# Fitting a nanobody loop to a bacterial Fe-S oxidoreductase

A tryptophan sits on a helix of this bacterial Fe-S oxidoreductase, offering a binder its broad, flat ring. Around it lie other nonpolar side chains and a short strand whose backbone is open to hydrogen bonding.

Target: MVLKEKREKLIKIYNQFEKDVFDFKKQAVCKIGCADCCKNMATIDITTLEGIIIYERIDSFSSSIKKEIKKRLNQNKFEKEHKKLVNCPFLKEDNTCLIYDVRPFSCRWLYSVKRCNEGPPTIHRQVFEHANKAIREIQQLDDNGYSGYLSFILYLLDKPDFRKTYLSGKFHPEKIVKFAMRHKLSINRPSTGSAVI

Starting nanobody: QVQLVESGGGVVQPGRSLRLSCAASGFTFSSNEMGWYRQAPGKQRELVASIDHDGSDINYADSVKGRFTISRDNSKNTMYLQMNSLKPEDTAVYYCATVFPIPGSTRYYWGQGTQVTVSS

Predicted structure:
Amino acid sequence: MVLKEKREKLIKIYNQFEKDVFDFKKQAVCKIGCADCCKNMATIDITTLEGIIIYERIDSFSSSIKKEIKKRLNQNKFEKEHKKLVNCPFLKEDNTCLIYDVRPFSCRWLYSVKRCNEGPPTIHRQVFEHANKAIREIQQLDDNGYSGYLSFILYLLDKPDFRKTYLSGKFHPEKIVKFAMRHKLSINRPSTGSAVI
Amino acid sequence: QVQLVESGGGVVQPGRSLRLSCAASGFTFSSNEMGWYRQAPGKQRELVASIDHDGSDINYADSVKGRFTISRDNSKNTMYLQMNSLKPEDTAVYYCATVFPIPGSTRYYWGQGTQVTVSS
Repeated sequence: MVLKEKREKLIKIYNQFEKDVFDFKKQAVCKIGCADCCKNMATIDITTLEGIIIYERIDSFSSSIKKEIKKRLNQNKFEKEHKKLVNCPFLKEDNTCLIYDVRPFSCRWLYSVKRCNEGPPTIHRQVFEHANKAIREIQQLDDNGYSGYLSFILYLLDKPDFRKTYLSGKFHPEKIVKFAMRHKLSINRPSTGSAVI
Repeated sequence: QVQLVESGGGVVQPGRSLRLSCAASGFTFSSNEMGWYRQAPGKQRELVASIDHDGSDINYADSVKGRFTISRDNSKNTMYLQMNSLKPEDTAVYYCATVFPIPGSTRYYWGQGTQVTVSS
């Protein structure tokens, strides 16, 4: 299984990003207890690689907590399908993240040098470039998977047949067209047909 | 700088009408989906109506269907909400919103809101 090696490479991508943006992010005013991003994102996109790590973290909770998380994920998926503004399903009542230790890259790079109550996050342009590069690297690492909204990705990974096939390394993302199209999931494999005739 | 500025709110009697406007700047308005959201005291912000970039895909909350009409004028960078047959339950702060892609996500951008109060 390649998953252990992919996890190690994913962590290296996270660490390299943090090194590349350190001088920008140290200017951030974001603190523990600010949940603006958890409340104001139309989507929080993850790869299936990040999704499987989150899935395993969920599976490590007690049965009662795991059942509550799955209920919140299902409701969140339904509400997003109906274009509702809803909080991230992992946001706790004290404005902290239930899965902070395994949060996806989308939740790691975001910051602001001004309070978001005055408008959208204020982020250095150079950090956007570094974030986009890291996203591409993570997608290349997960080249047999999808990217998309966390509740849709986690829904898909909760299906035993999909999860088993994905983990086997034999998954072909182009074969799950209907669900992927309906929920606007992206195939992580680089497009080669667009660049060549 | 993205800016969304709502106007047209006020205090009206039940059964009356209001027209909200949202003036947009700092982005290509004609390329973005827009929406009206509202938040009553002690409640979560909820979608009222949304409209795609060219007006061909419009959605309404069930509670406002048939009473509210969303529209946009891309030549004026302005979105509208015509609110007819207003009810006390429509009392809320109304927010103009759009969404932008950012690395790995899409984020809502909000205006400051305009108060609508429906009371006898």

All structures and binding changes here come from a prediction model, not from measurement. Numbering runs sequentially along each chain.

That tryptophan is the target's W109. The nanobody reaches it with its third binding loop, CDR3, which also runs along target residues N40 to D45, while framework residues rest on the target's L85. Each design makes two swaps in the template, meaning the best design so far.

## Design 1: R107L and Y108T

Changing these CDR3 neighbours is predicted to be harmful. In the template, R107 forms a salt bridge with the target's D36, and Y108 lies against target N40, M41, A42 and L85. Leucine has no charge and threonine no ring, so either loss could matter, though the variant cannot be placed reliably.

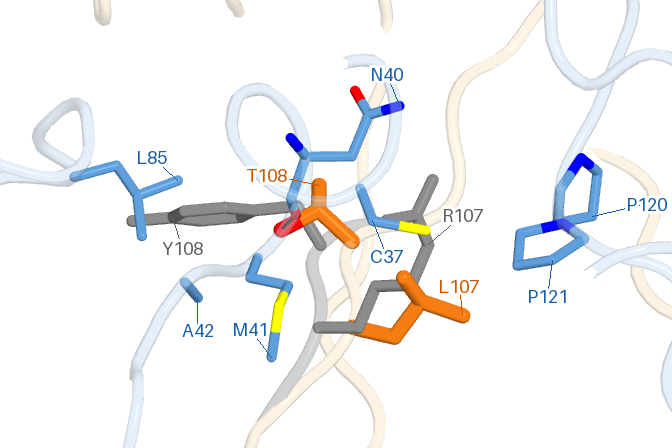
R107L and Y108T near target N40, M41, L85 and P121, with old side chains in gray, new ones in orange and target residues in blue. The close-ups each come from a single predicted structure, whose polar contacts are dashed; the description keeps to bonds found in a majority of the models.

## Design 2: S105D and T106K

Two new charges in mid-loop are predicted to be very harmful. The binder's S105 only grazes the target around D45, while T106 hydrogen-bonds to the strand at A42 and T43. No dependable pose emerges, but aspartate may repel D45, and lysine may be too long for threonine's place.

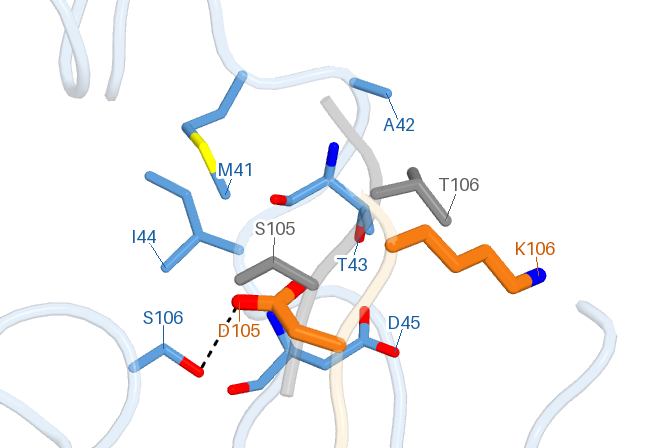
S105D and T106K beside target residues M41 to D45.

## Design 3: S105D and Y108R

The prediction for this pair is strongly harmful. Aspartate again sits at a position near the target's acidic D45, and arginine brings a charge where the binder's tyrosine covers a mostly nonpolar surface. Both are plausible mismatches, although the binding geometry is too uncertain to confirm either.

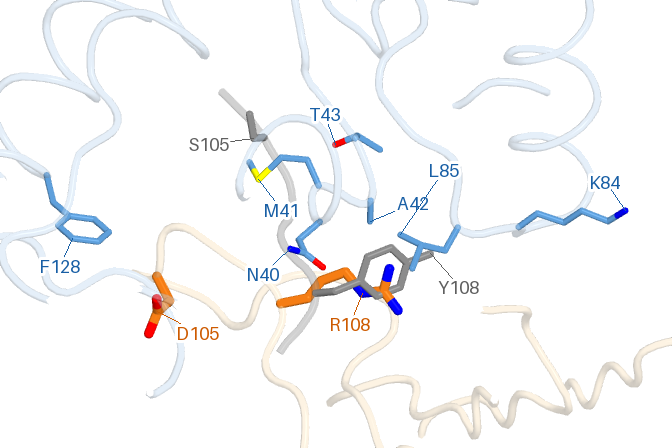
S105D and Y108R laid onto the template's pose, near target N40, M41, T43 and L85.

## Design 4: I102V and Y108N

Shrinking these side chains is predicted to be harmful. The template's I102 nestles among target M41, W109, L110 and F128. Valine offers that cluster less surface, and asparagine is a small, polar substitute for the Y108 ring. Lost packing is a reasonable guess, with no trustworthy pose to check it against.

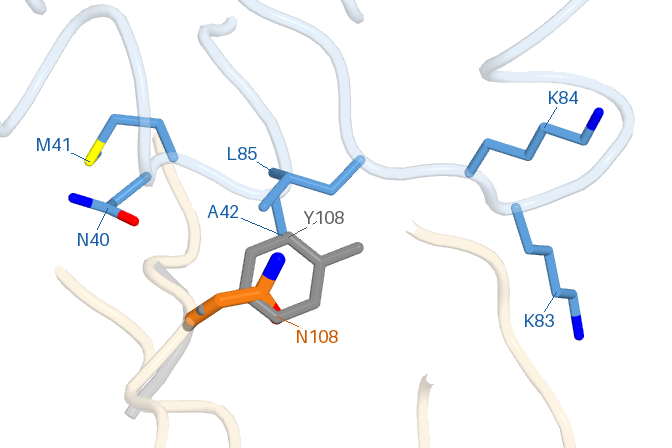
Y108N with target N40, M41, A42 and L85.

## Design 5: N32Q and T106S

These conservative swaps are predicted to be helpful, and the design becomes the template. Binder position 32, in CDR1, has no lasting target contact before or after. Serine at 106 gives up threonine's packing on target A42, keeps the strand hydrogen bonds and adds a side-chain bond to the backbone of target T43. Dropping the methyl group may let the hydroxyl orient better, though neither swap is tested alone.

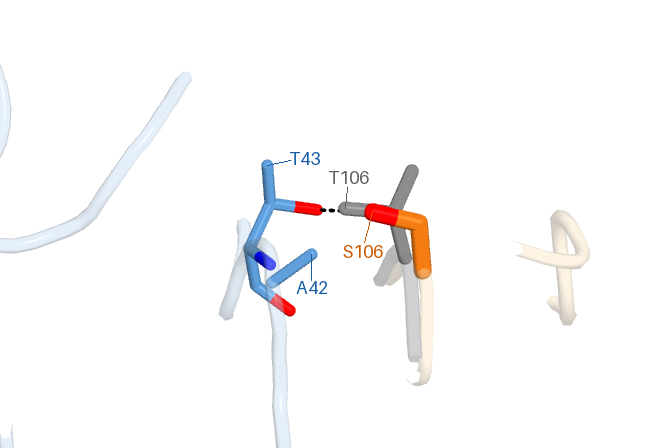
T106S against target A42 and T43.

## Design 6: I102Y and P103M

Enlarging both residues is predicted to be very harmful. Beside I102, the binder's P103 fits against target W109, F128, A131 and N132, and its backbone hydrogen-bonds to W109. Proline also restricts a loop's shape, which flexible methionine cannot do. That may be why the variant finds no convincing position, but this pair alone cannot assign blame.

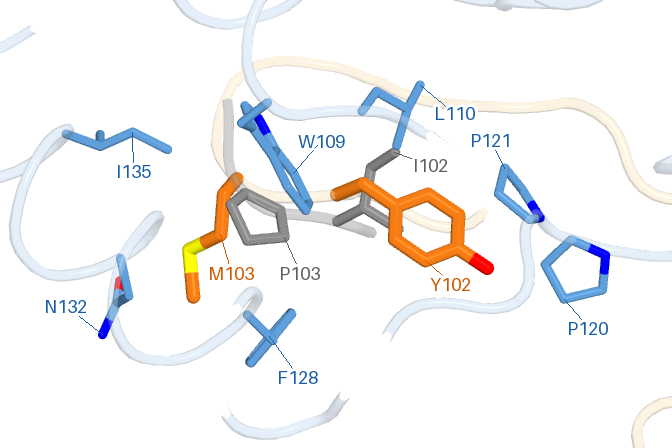
I102Y and P103M among target W109, L110, F128 and N132.

## Design 7: S105I and Y108L

This combination comes out as harmful in the prediction. Isoleucine at 105 packs against the target's M41, S106, W109 and L110, where serine makes little contact. Leucine at 108, however, no longer reaches target M41. The binder's R107 also leaves M41, its R45 leaves target L85, and its S106 loses the recently added hydrogen bond. These losses may outweigh any gain at 105.

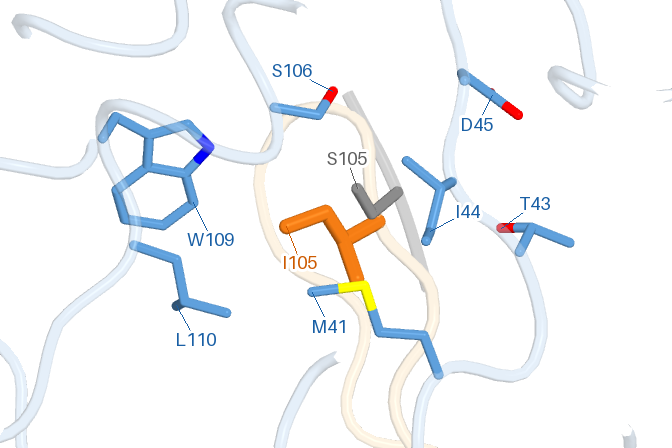
S105I surrounded by target M41, S106, W109 and L110.

## Design 8: S105D and S106G

The model predicts a very harmful result. Glycine removes the binder hydroxyl that bonds to target T43 and probably loosens a backbone that pairs with the strand. Aspartate at 105 again risks repelling target D45. Without a credible pose, both explanations remain inferences.

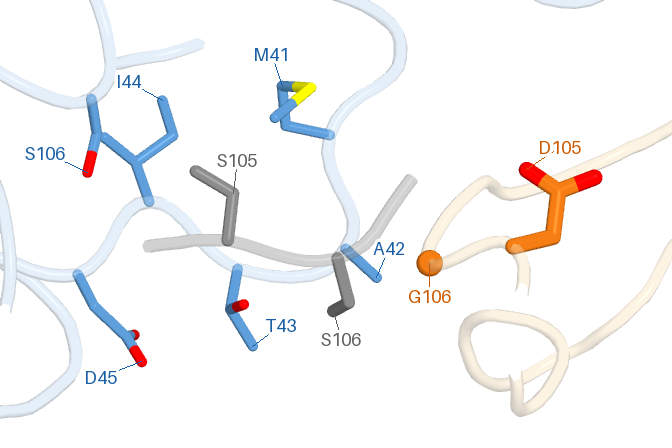
S105D and S106G laid onto the template's pose, along target M41 to D45.

## Design 9: S106P and Y108A

These swaps, too, are predicted to be very harmful. The binder's S106 pairs backbone to backbone with target A42 and T43, and proline lacks the amide hydrogen such pairing uses. Alanine strips away the ring at 108. The new contacts are unresolved, but either change could unseat the loop.

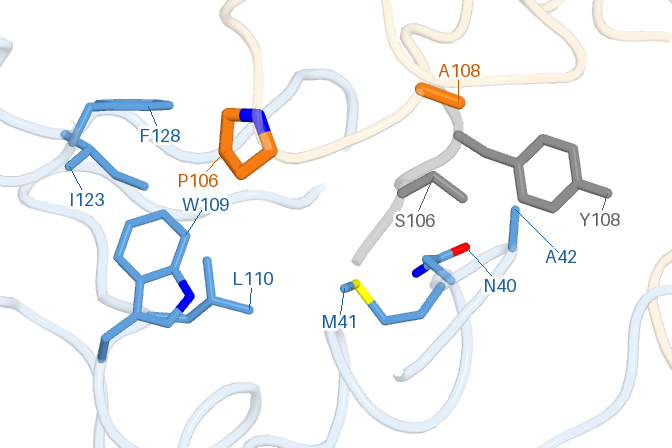
S106P and Y108A laid onto the template's pose, near target N40, M41, A42 and W109.

## Design 10: I102Y and S105A

Together these are predicted to be helpful, and both join the template. Tyrosine at 102 stays on target W109 and F128 and trades M41 and L110 for I123, while the binder's R107 gains contact with target N40. Alanine at 105 only skims the surface, as serine does. An aromatic ring plausibly suits this aromatic patch, and the result points to P103M as the likelier problem in design 6.

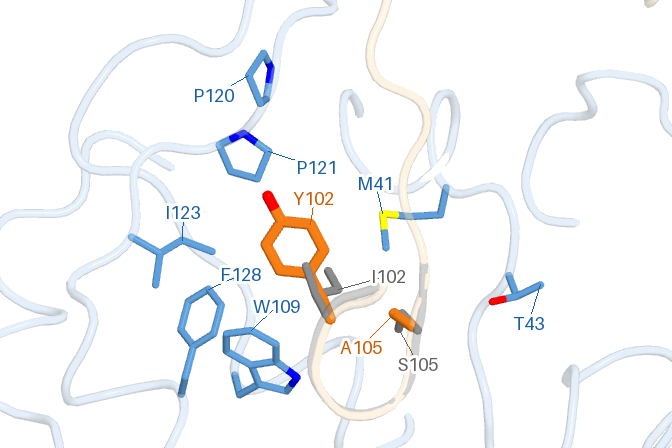
I102Y and S105A with target M41, W109, I123 and F128.

## Design 11: Q32R and A105I

This pair is also predicted to be helpful and is carried forward. The binder's R32 makes no steady contact, but I105 settles against target I44 and L110, apparently filling space that alanine leaves empty. Elsewhere, binder Y102 reaches target L110, and V2 and F100 meet target P120, although R107 lets go of target M41 and G119. The contacts suggest that isoleucine drives the gain, without ruling out arginine.

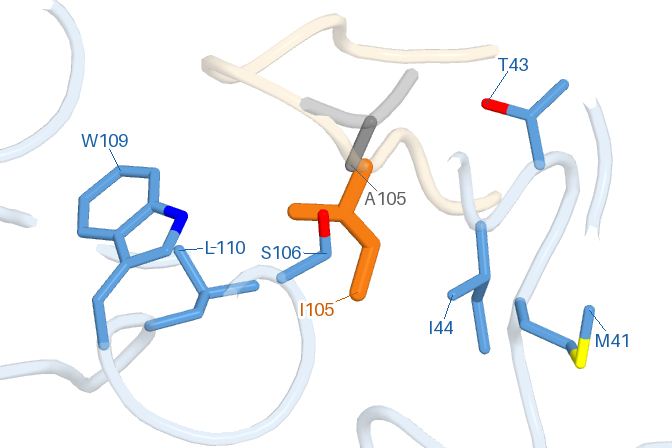
A105I beside target M41, I44, W109 and L110.

## Design 12: Y102V and I105S

Trimming both positions is predicted to be very harmful. Valine keeps target W109 and F128 but loses tyrosine's packing on L110, P121 and I123, along with its hydrogen bond to the P121 backbone. Serine gives up isoleucine's snug fit against target I44 and L110. A salt bridge between binder D57 and target K83 also disappears. The loop probably leaves too much nonpolar surface uncovered.

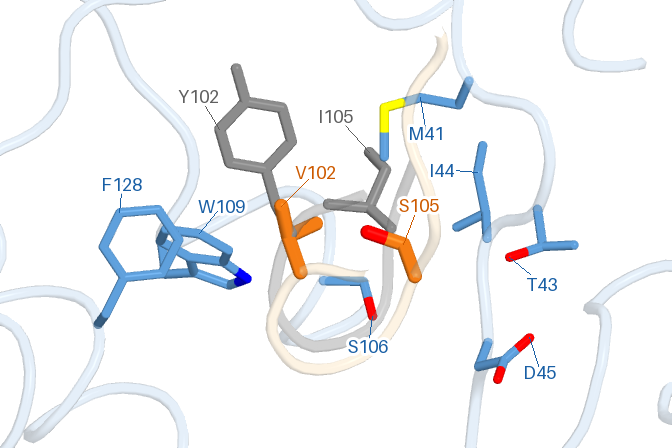
Y102V and I105S near target M41, I44, W109 and F128.

## Design 13: D57G and Y102S

These swaps are predicted to be harmless, with no clear gain either, so the template stays. Glycine in CDR2 removes the salt bridge to target K83, and serine at 102 keeps only target W109 and F128. Other contacts shift, and new hydrogen bonds from the binder's framework residues Q44 and R45 to the target around E79 and L85 may compensate. Since a small residue is tolerated at 102 here, I105S looks like the costlier half of design 12.

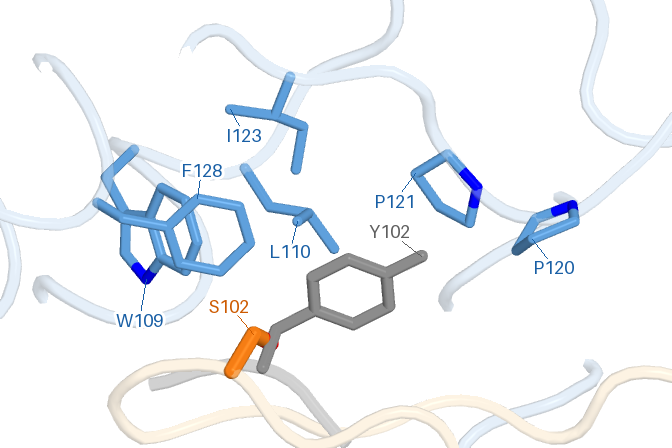
Y102S facing target W109, P121, I123 and F128.

## Design 14: G104S and Y108F

Chemically modest as they are, these swaps are predicted to be very harmful. Serine keeps glycine's backbone bonds to target D45 and S106, adding a side-chain bond to the latter and packing on I135. Phenylalanine holds target A42 and L85 but loses M41. The whole pose shifts, and binder P103 slips off target A131. The local contacts hardly explain so large a drop, though a side chain at 104 might strain the loop.

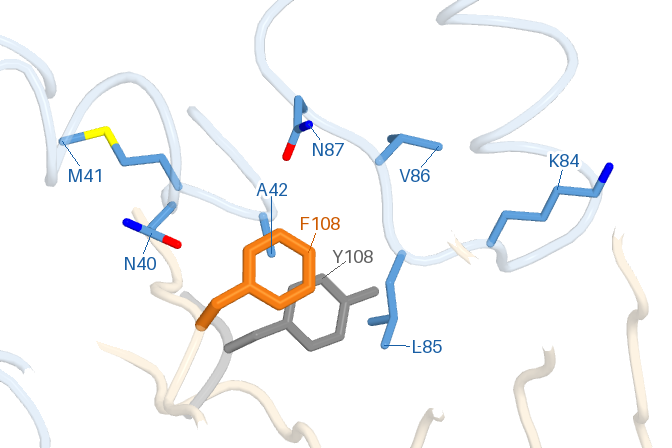
Y108F with target N40, M41, A42 and L85.

## Design 15: D57E and Y109K

Here the predicted effect is harmful. Glutamate keeps the charge at binder position 57 but not the salt bridge to target K83. Lysine merely brushes target N117 and G119, whereas tyrosine lies against G119 and P120. Design 13 tolerates losing the same salt bridge, so the missing ring is the likelier cause, and aromatic rings often stack well on proline.

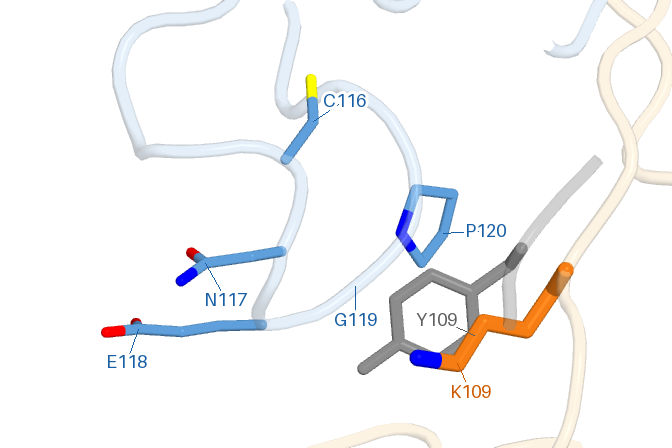
Y109K beside target residues C116 to P120.

## Design 16: I105V and Y108G

Both side chains get smaller, and the result is predicted to be harmful. Valine touches target M41 instead of I44 and L110. Glycine loses the tyrosine's packing and its backbone bond to target N40. In the binder's framework, W110 trades its hydrogen bond to N40 for packing and R45 leaves target L85, hinting that Y108 helps seat its neighbours.

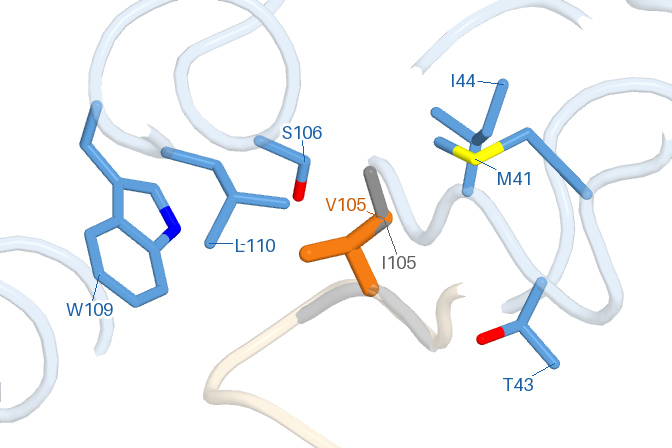
I105V among target M41, I44, W109 and L110.

## The best design and what the target favors

Design 11 is the best overall. It differs from the start by N32R, I102Y, S105I and T106S and is predicted to bind far better, with moderate confidence in the modelled interface.

Final nanobody: QVQLVESGGGVVQPGRSLRLSCAASGFTFSSREMGWYRQAPGKQRELVASIDHDGSDINYADSVKGRFTISRDNSKNTMYLQMNSLKPEDTAVYYCATVFPYPGISRYYWGQGTQVTVSS

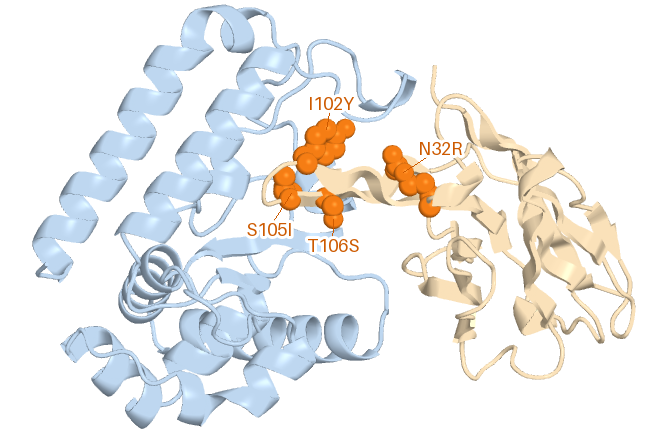
The final complex, with the target in pale blue, the binder in pale orange and side chains that differ from the start as orange spheres.

The predictions favor a CDR3 that pairs its backbone with the target's N40 to D45 stretch through binder positions 104, 106 and 108. They prefer glycine at 104, a small hydroxyl-bearing residue such as serine at 106, and tyrosine at 108 to cover target M41, A42 and L85. Every design that replaces Y108 fares worse, though each also carries a second swap.

Around the target's W109, they favor nonpolar packing, with the binder's proline at 103 and isoleucine at 105. Tyrosine fits at 102, but that position appears more forgiving. At the edges, the best design keeps binder R107 paired with target D36, Y109 on target P120, and framework Y37, R45 and W110 around target L85. The binder's D57 salt bridge looks dispensable, and position 32 makes no steady contact.

On these predictions, the binder should avoid aspartate at 105, near the target's D45, and lysine, glycine or proline at 106. It should also leave the P103–G104 pair intact and keep the tyrosines at 108 and 109.